# Designing a nanobody against a helical face of a cyanobacterial dehydratase

Two phenylalanines separated by a single glycine sit on a helix of this target, giving the site a greasy, aromatic character. The target is a putative pterin-4-alpha-carbinolamine dehydratase from Cyanobacteriota.

Target sequence: MSNSQTSNSQLSEAELKKALGELSGWSIEAGKLHRQYQFKSFVEAFGFMSSLALVAESMGHHPEWFNVYNRVTIDLTTHDAGGITAKDVELARKANQLAK

The pair is Phe46 and Phe48, with Gly47 between them. Further along lie small Ser50, Ser51 and Ala53, then Leu54, Val55 and Glu57. Val43 and Glu44 come just before the pair, and Gln97 and Leu98 belong to another helix. The binder was a nanobody, numbered here sequentially along its chain.

Starting binder: QVQLVESGGGLVQAGGSLRLSCAASGRIFGINTVGWFRQAQGKEREFVATIIWSSGSTYYTNSVKGRFTISRDDATNTVYLQMNSLKPEDTAIYYCAALGMSFGGSGGTIKMTFYWGQGTQVTVSS

Here is the predicted structure of the unmutated complex.
């Protein structure tokens, strides 16, 4: 069972700074975790999104995202917490793993 | 309705191999992506591997790269996970998951349906 502190609490400024140091290519934009991925083709971009969709569904936590050709833009936030939580960080980490 | 059914789990010694299979109980229209997830006792379910049906492209979590291979047999609509060089840390219930996508008529509606299997136990002893 997941720890409710880990999954539901908005991260402190210190926790968020530490997380960003571990999340290559991610930044804070308008209060959300933000990254754009660029792939070699539309097929690769869509394959990334399709794989991440399964991960997101398995976590019960879904991104705000869009795709134009070979680019995928992702914003992560937890609406119930009013900001960025450990779930957002974990999904960002899994997205980086899938993109490699 | 349609269910995914995993098989091939069991007990194996460290260093050994197992091959998991995932098949649907009926036809999944619009199959897009199939993947494997695992859940060790006391831990959250984690991603293992996916395969994109149309392209055959594969994705793996780092801890299994080079040891596990996901593949498909289009004729039987079966997905496999070949697990080599197994370690005690690979012990988990392994779940198959699939994303089906269909496009509604002239309205351009996309319907996404997620399917999950019941899981198969893999136990790796030292």
């Amino acid at each position: 069972m997941s720890n409710s502190q880990t999954s539901n609490s908005q991260l402190s400024e210190a926790e968020l700074k530490k997380a960003l140091g571990e999340l290559s290519g991610w930044s804070i934009e308008a209060g959300k975790l933000h990254r754009q991925y660029q792939f070699k083709s539309f097929v690769e971009a869509f394959g990334f999104m399709s794989s991440l969709a399964l991960v997101a569904e398995s976590m019960g936590h879904h991104p705000e995202w869009f795709n134009v050709y070979n680019r995928v833009t992702i914003d992560l936030t937890t609406h119930d917490a009013g900001g960025i939580t450990a779930k957002d960080v974990e999904l960002a980490r899994k997205a980086n793993q899938l993109a490699k | 309705q349609v269910q995914l059914v995993e098989s091939g789990g069991g007990l194996v010694q460290a260093g050994g191999s197992l091959r998991l299979s995932c098949a649907a109980s009926g036809r999944i229209f619009g199959i897009n992506t199939v993947g494997w997830f695992r859940q060790a006792q006391g831990k959250e379910r984690e991603f293992v591997a996916t395969i994109i049906w149309s392209s055959g492209s594969t994705y793996y979590t780092n801890s299994v790269k080079g040891r596990f291979t996901i593949s498909r047999d289009d004729a039987t609509n079966t997905v496999y996970l070949q697990m080599n060089s197994l370690k005690p840390e690979d012990t988990a219930i392994y779940y198959c998951a699939a994303l089906g996508m269909s496009f509604g008529g002239s309205g351009g509606t996309i319907k996404m349906t997620f399917y999950w299997g019941q899981g198969t136990q893999v136990t790796v002893s030292s």

All structures and outcomes below were computed, not measured, so none is experimental evidence of binding. Each design was made from the best design so far and replaced it only if it ranked higher. The starting design had no reliably predicted placement on the target, so its contacts could not be assigned.

## 1. T33L + A98W + F114H

This design changed Thr33 in CDR1 to leucine, and Ala98 and Phe114 in CDR3 to tryptophan and histidine. It ranked lower than the starting design, which remained the best so far. No contacts could be assigned before or after. Histidine is smaller and more polar than phenylalanine, so lost hydrophobic surface may have contributed, but the three effects cannot be separated.

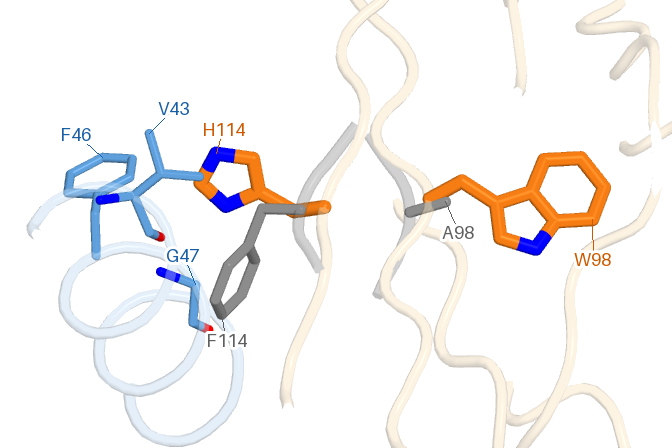
Close-up of F114H and A98W near target residues Val43, Phe46 and Gly47, with the old side chains gray, the new ones orange and the target's residues blue. Here and below, any dashes link polar atoms that lie close in one sampled model; the text follows the consensus of the predictions, so the two can differ.

## 2. T33R + G35R + A98V

Here Thr33 and Gly35, both in CDR1, became arginine, while Ala98 in CDR3 became valine. The predicted effect was negative, and the mutations were dropped. Neither version had a dependable interface to compare. One possible reason is the burden of two long, positively charged side chains, one of them replacing a glycine that had no side chain at all.

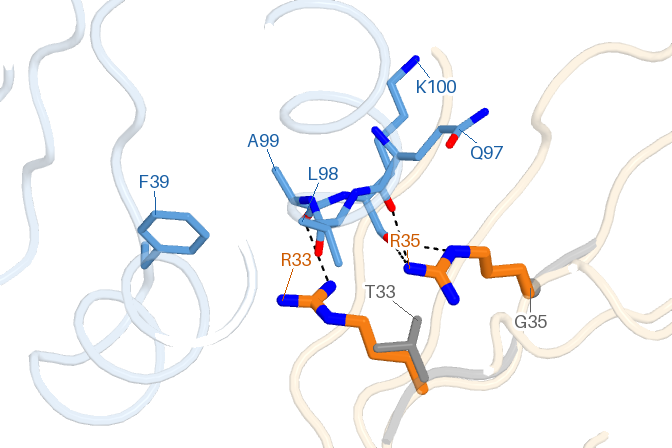
Close-up of T33R and G35R near target residues Phe39, Gln97, Leu98, Ala99 and Lys100.

## 3. T50I + L99Y + F114L

Thr50 in CDR2 lost its hydroxyl in becoming isoleucine. In CDR3, Leu99 gained an aromatic ring as tyrosine, and Phe114 lost one as leucine. The design ranked worse than the best so far and was not carried forward. With no trustworthy contacts on either side, the result could not be assigned to any one of the three.

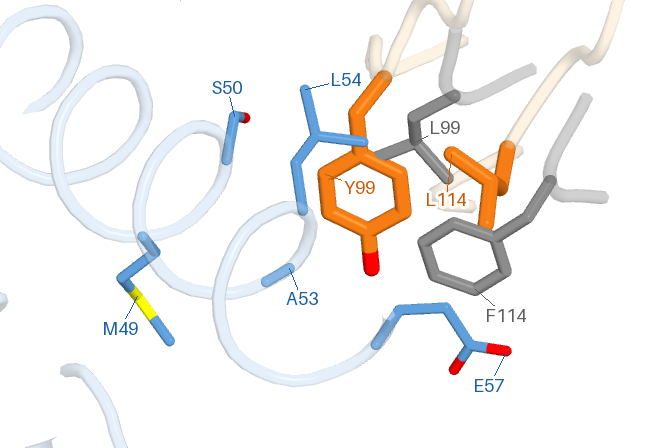
Close-up of L99Y and F114L near target residues Met49, Ser50, Ala53, Leu54 and Glu57.

## 4. I52L + F114L

Two hydrophobic residues were exchanged for leucine: Ile52 in CDR2 and Phe114 in CDR3. This pair also ranked lower, leaving the starting design in place. Leucine is hydrophobic but has no aromatic ring, so the loss of the ring at position 114 may have mattered. I52L changed alongside it, however, and the contacts remained unresolved.

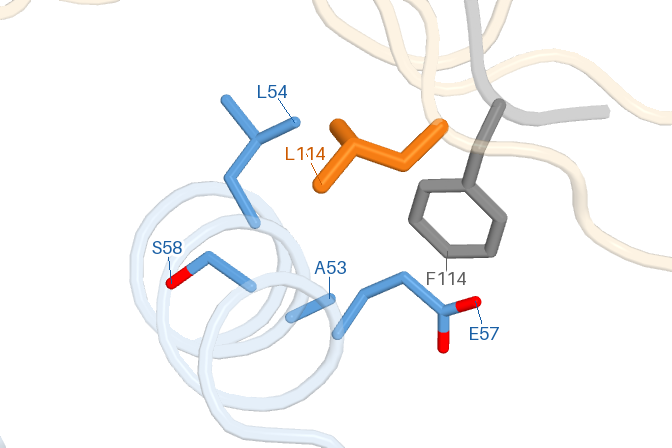
Close-up of F114L near target residues Ala53, Leu54, Glu57 and Ser58.

## 5. T33L + A98S + L99F

Thr33 in CDR1 became leucine, and in CDR3 Ala98 became serine and Leu99 phenylalanine. The predicted effect was negative, so all three were set aside. The design gained hydrophobic surface at two positions and a hydroxyl at the third, yet the uncertain placement offers no explanation for the drop.

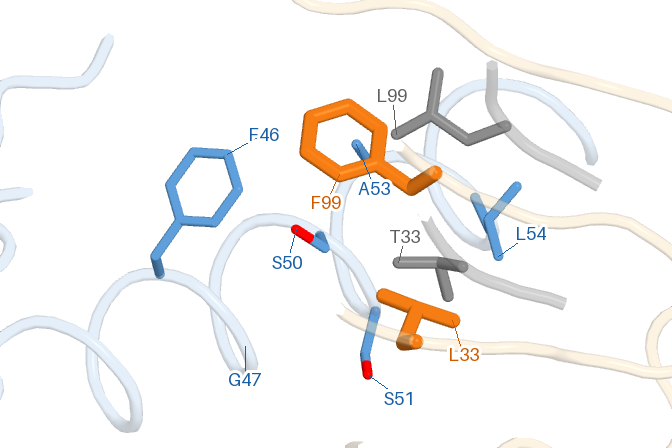
Close-up of T33L and L99F near target residues Phe46, Gly47, Ser50, Ser51, Ala53 and Leu54.

## 6. N32S + A98V + L99F

Asn32 in CDR1 was shortened to serine, while Ala98 and Leu99 in CDR3 became the bulkier valine and phenylalanine. The design ranked worse, and the starting sequence was retained. L99F had now appeared with two different sets of partners, both unfavorable, but neither design isolated it. Again, the contacts were too uncertain to supply a cause.

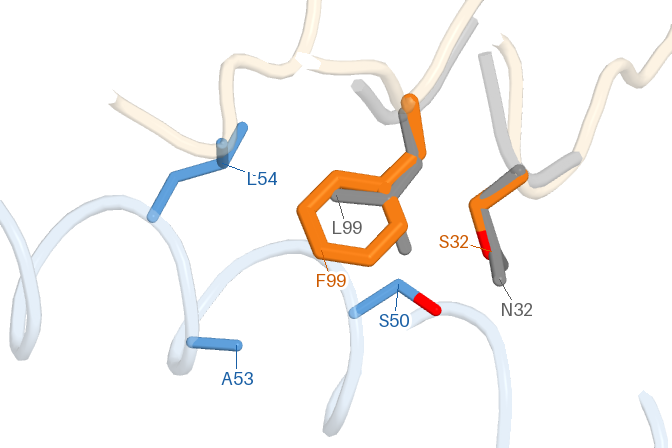
Close-up of L99F and N32S near target residues Ser50, Ala53 and Leu54.

## 7. T33Y + V34Y + Y59H

Neighboring Thr33 and Val34 in CDR1 both became tyrosine, and Tyr59 in CDR2 became histidine. This design ranked lower than the best so far and was discarded. The old and new interfaces were both unresolved. Two large rings side by side may have been difficult to accommodate, though the change at position 59 could equally have been responsible.

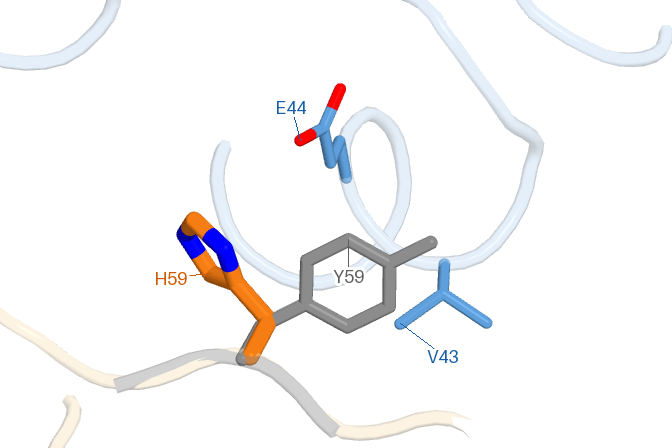
Close-up of Y59H near target residues Val43 and Glu44.

## 8. T33Y + T50V + Y59L

Thr33 in CDR1 became tyrosine. In CDR2, Thr50 became valine, which has a similar size but no hydroxyl, and Tyr59 became leucine, which has no ring. The predicted effect was negative, and nothing was carried forward. No contact could be assigned with confidence, so the share of each mutation stayed unknown.

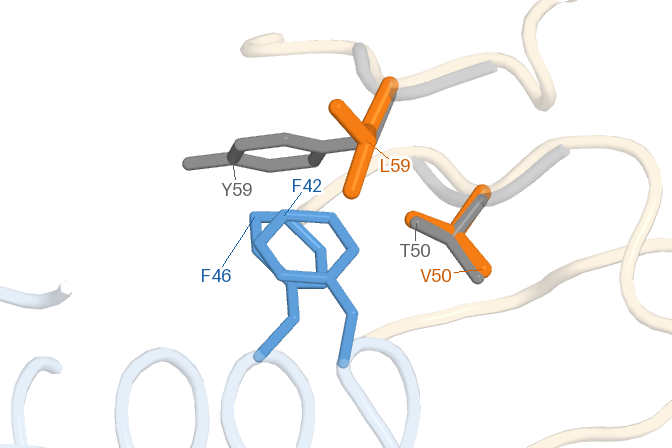
Close-up of Y59L and T50V near target residues Phe42 and Phe46.

## 9. S57L + Y59F

Both mutations lay in CDR2: Ser57 became leucine, and Tyr59 lost its hydroxyl to become phenylalanine. The design ranked far better and became the best so far, carrying both changes forward. Its placement was now clear. Leu57 packed against Val43 and Glu44 of the target, and Phe59 against Gly47, Phe48, Ser51 and Leu98. Added nonpolar surface probably suited this largely hydrophobic patch, although the two contributions were not separated.

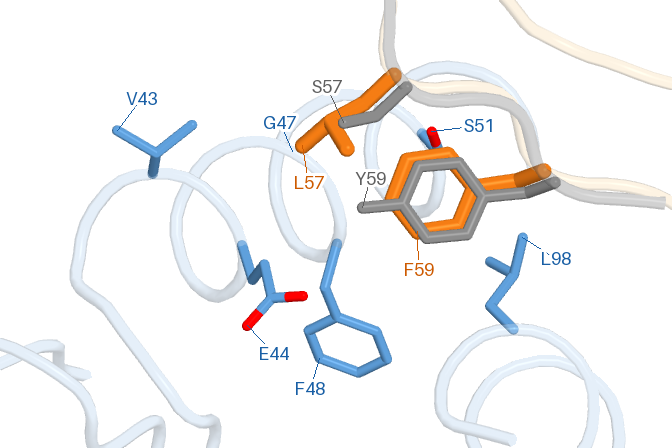
Close-up of Y59F and S57L near target residues Val43, Glu44, Gly47, Phe48, Ser51 and Leu98.

## 10. T50W + S55W + L99N

Thr50 and Ser55 in CDR2 became tryptophan, and Leu99 in CDR3 became asparagine. The result ranked far worse, so the best design so far was unchanged. In that design, Thr50 hydrogen-bonded to and packed on Ser51, Ser55 made only marginal contact with Val43, and Leu99 lay against Ser50 and Leu54. None of the replacements had a reliable placement. Polar asparagine may have been a poor substitute beside Leu54, but the bulky tryptophans are equally plausible culprits.

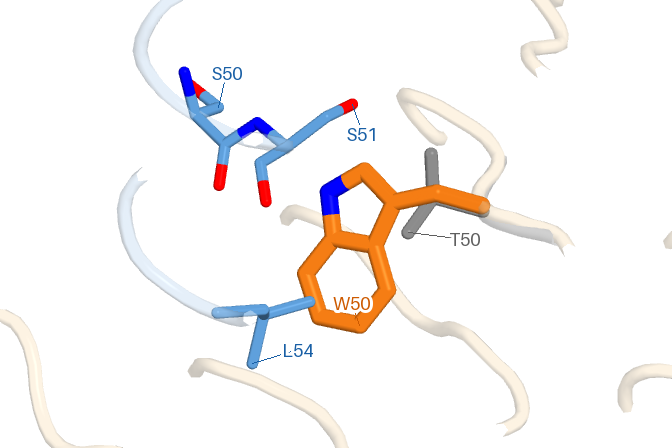
Close-up of T50W near target residues Ser50, Ser51 and Leu54.

## 11. F59S + M101F + F114E

Phe59 in CDR2 became serine, while in CDR3 Met101 became phenylalanine and Phe114 glutamate. The predicted effect was strongly negative, and the mutations were rejected. Beforehand, Phe59 covered Gly47, Phe48, Ser51 and Leu98, Met101 met Phe46, and Phe114 packed on Leu54 and Glu57. Afterward no confident interface remained. Replacing two hydrophobic rings with polar side chains likely removed favorable packing.

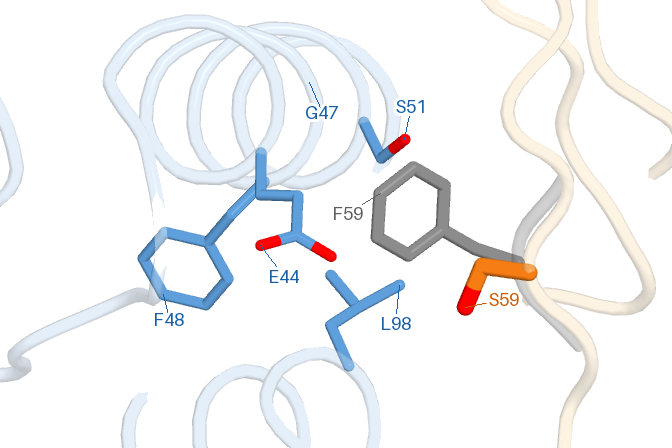
Close-up of F59S near target residues Glu44, Gly47, Phe48, Ser51 and Leu98.

## 12. F59H + L99Y + F114H

Phe59 in CDR2 and Phe114 in CDR3 became histidine, and Leu99 in CDR3 became tyrosine. This design ranked far lower and was not kept. Phe59 had packed on Gly47, Phe48, Ser51 and Leu98, Leu99 on Ser50 and Leu54, and Phe114 on Leu54 and Glu57. All of these contacts lost their reliable placement. The added polarity at three largely hydrophobic contacts is a reasonable suspect.

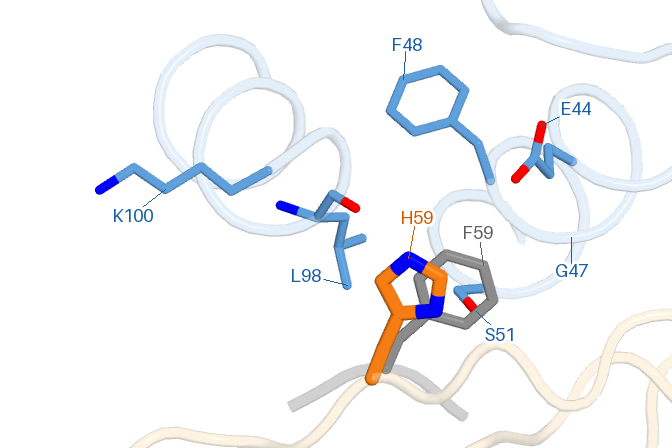
Close-up of F59H near target residues Glu44, Gly47, Phe48, Ser51, Leu98 and Lys100.

## 13. N32Y + I52V + G100Q

Asn32 in CDR1 became tyrosine, Ile52 in CDR2 was trimmed to valine, and Gly100 in CDR3 became glutamine. The design ranked better, and all three mutations joined the best design so far. Asn32 had hydrogen-bonded to Ser50, whereas Tyr32 made no stable contact. Position 52 stayed packed on Gly47, and position 100 made no lasting contact in either version. Unchanged Thr33 now hydrogen-bonded to Ser50 and packed on it, which may have compensated for the bond lost at Asn32.

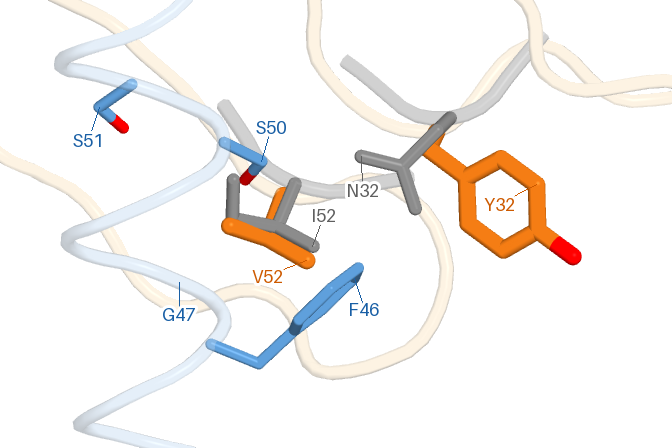
Close-up of I52V and N32Y near target residues Phe46, Gly47, Ser50 and Ser51.

## 14. T33L + V52F + L57H

Thr33 in CDR1 became leucine, and in CDR2 Val52 became phenylalanine and Leu57 histidine. The design ranked far worse and was abandoned. Thr33 had hydrogen-bonded to Ser50 and packed on Ser50 and Leu54, Val52 had touched Gly47, and Leu57 had covered Val43 and Glu44. No replacement was confidently placed. Leucine's side chain cannot form a hydrogen bond, which may explain part of the loss.

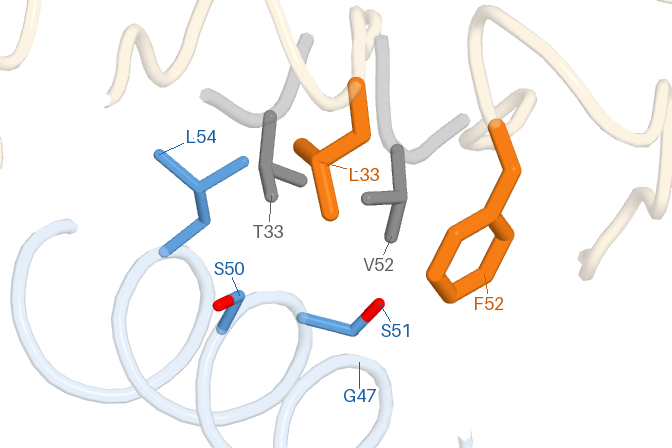
Close-up of T33L and V52F near target residues Gly47, Ser50, Ser51 and Leu54.

## 15. L99R + F114A

Two CDR3 residues changed: Leu99 to positively charged arginine and Phe114 to small alanine. The predicted effect was strongly negative, and neither was retained. Leu99 had packed on Ser50 and Leu54, and Phe114 on Ala53, Leu54 and Glu57. Both contacts became unresolved. Less hydrophobic surface facing Leu54 is a likely contributor, though the pair was tested only together.

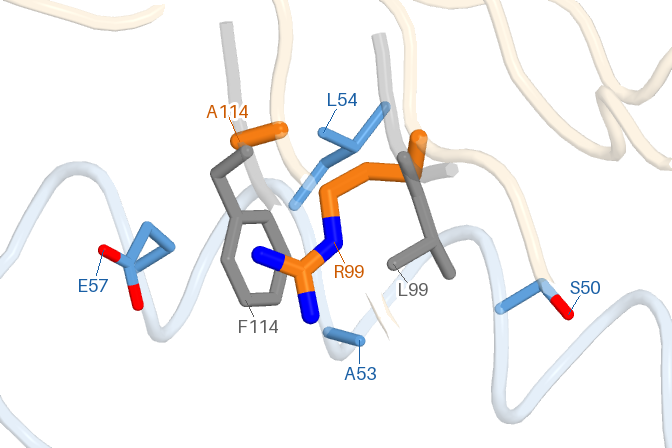
Close-up of L99R and F114A near target residues Ser50, Ala53, Leu54 and Glu57.

## 16. I28T + T50S + S102D

Ile28 in CDR1 became threonine, Thr50 in CDR2 became serine, and Ser102 in CDR3 became aspartate. The design ranked higher, and its mutations were carried forward. Ser50 kept the hydrogen bond to the target's Ser51 but lost the packing. Positions 28 and 102 had no stable contact before or after. Elsewhere, Leu57 lost its contact with Val43 and Leu99 its contact with Leu54. The contacts therefore do not explain the improvement.

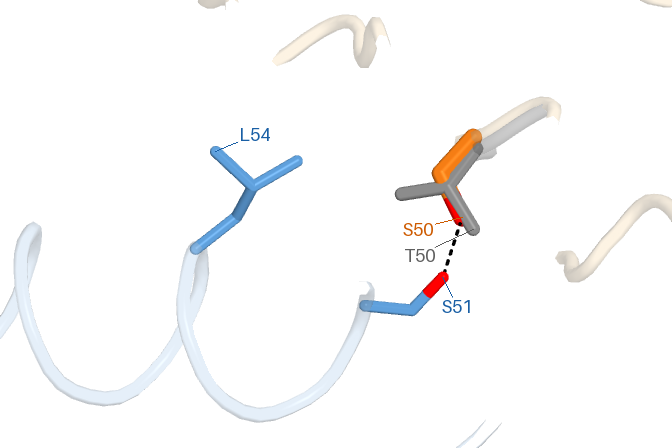
Close-up of T50S near target residues Ser51 and Leu54.

## The final design

This last design was the best overall and ranked far better than the start. It carried I28T, N32Y, T50S, I52V, S57L, Y59F, G100Q and S102D, and its predicted interface was confident.

Final binder: QVQLVESGGGLVQAGGSLRLSCAASGRTFGIYTVGWFRQAQGKEREFVASIVWSSGLTFYTNSVKGRFTISRDDATNTVYLQMNSLKPEDTAIYYCAALQMDFGGSGGTIKMTFYWGQGTQVTVSS

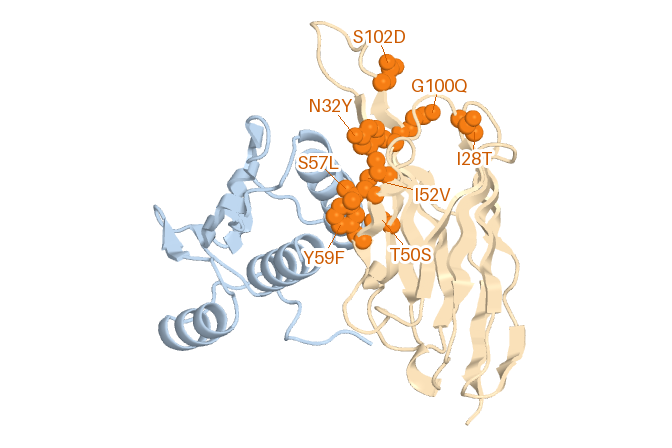
The whole final complex, with the target pale blue, the binder pale orange and the side chains that differ from the start shown as orange spheres.

## What this target wants from a binder

The predictions favor a hydrophobic core with a few small polar contacts. At binder position 59, phenylalanine suited the surface formed by Gly47, Phe48, Ser51 and Leu98; designs with serine, histidine or leucine there all ranked lower. Position 114 favored phenylalanine against Ala53, Leu54 and Glu57, as every design replacing it lost ground. Leucine at 99 was likewise never improved upon, whether by aromatic, polar or charged residues. Leucine at 57 and a modest aliphatic residue at 52 also appeared in the best design.

Small hydroxyl side chains served the serines: Thr33 reached Ser50, and serine at 50 reached Ser51. Larger or purely hydrophobic replacements at these positions appeared only in designs that ranked worse. In the final model, Tyr32 packed on Phe46 and Ser50, while framework residues Phe37, Phe47, Thr61 and Trp116 added contacts that were never varied.

The predictions advise against polar or charged groups at 59, 99 and 114, and against bulk at 33 and 50. Because mutations always came in groups, these remain tendencies, not isolated effects.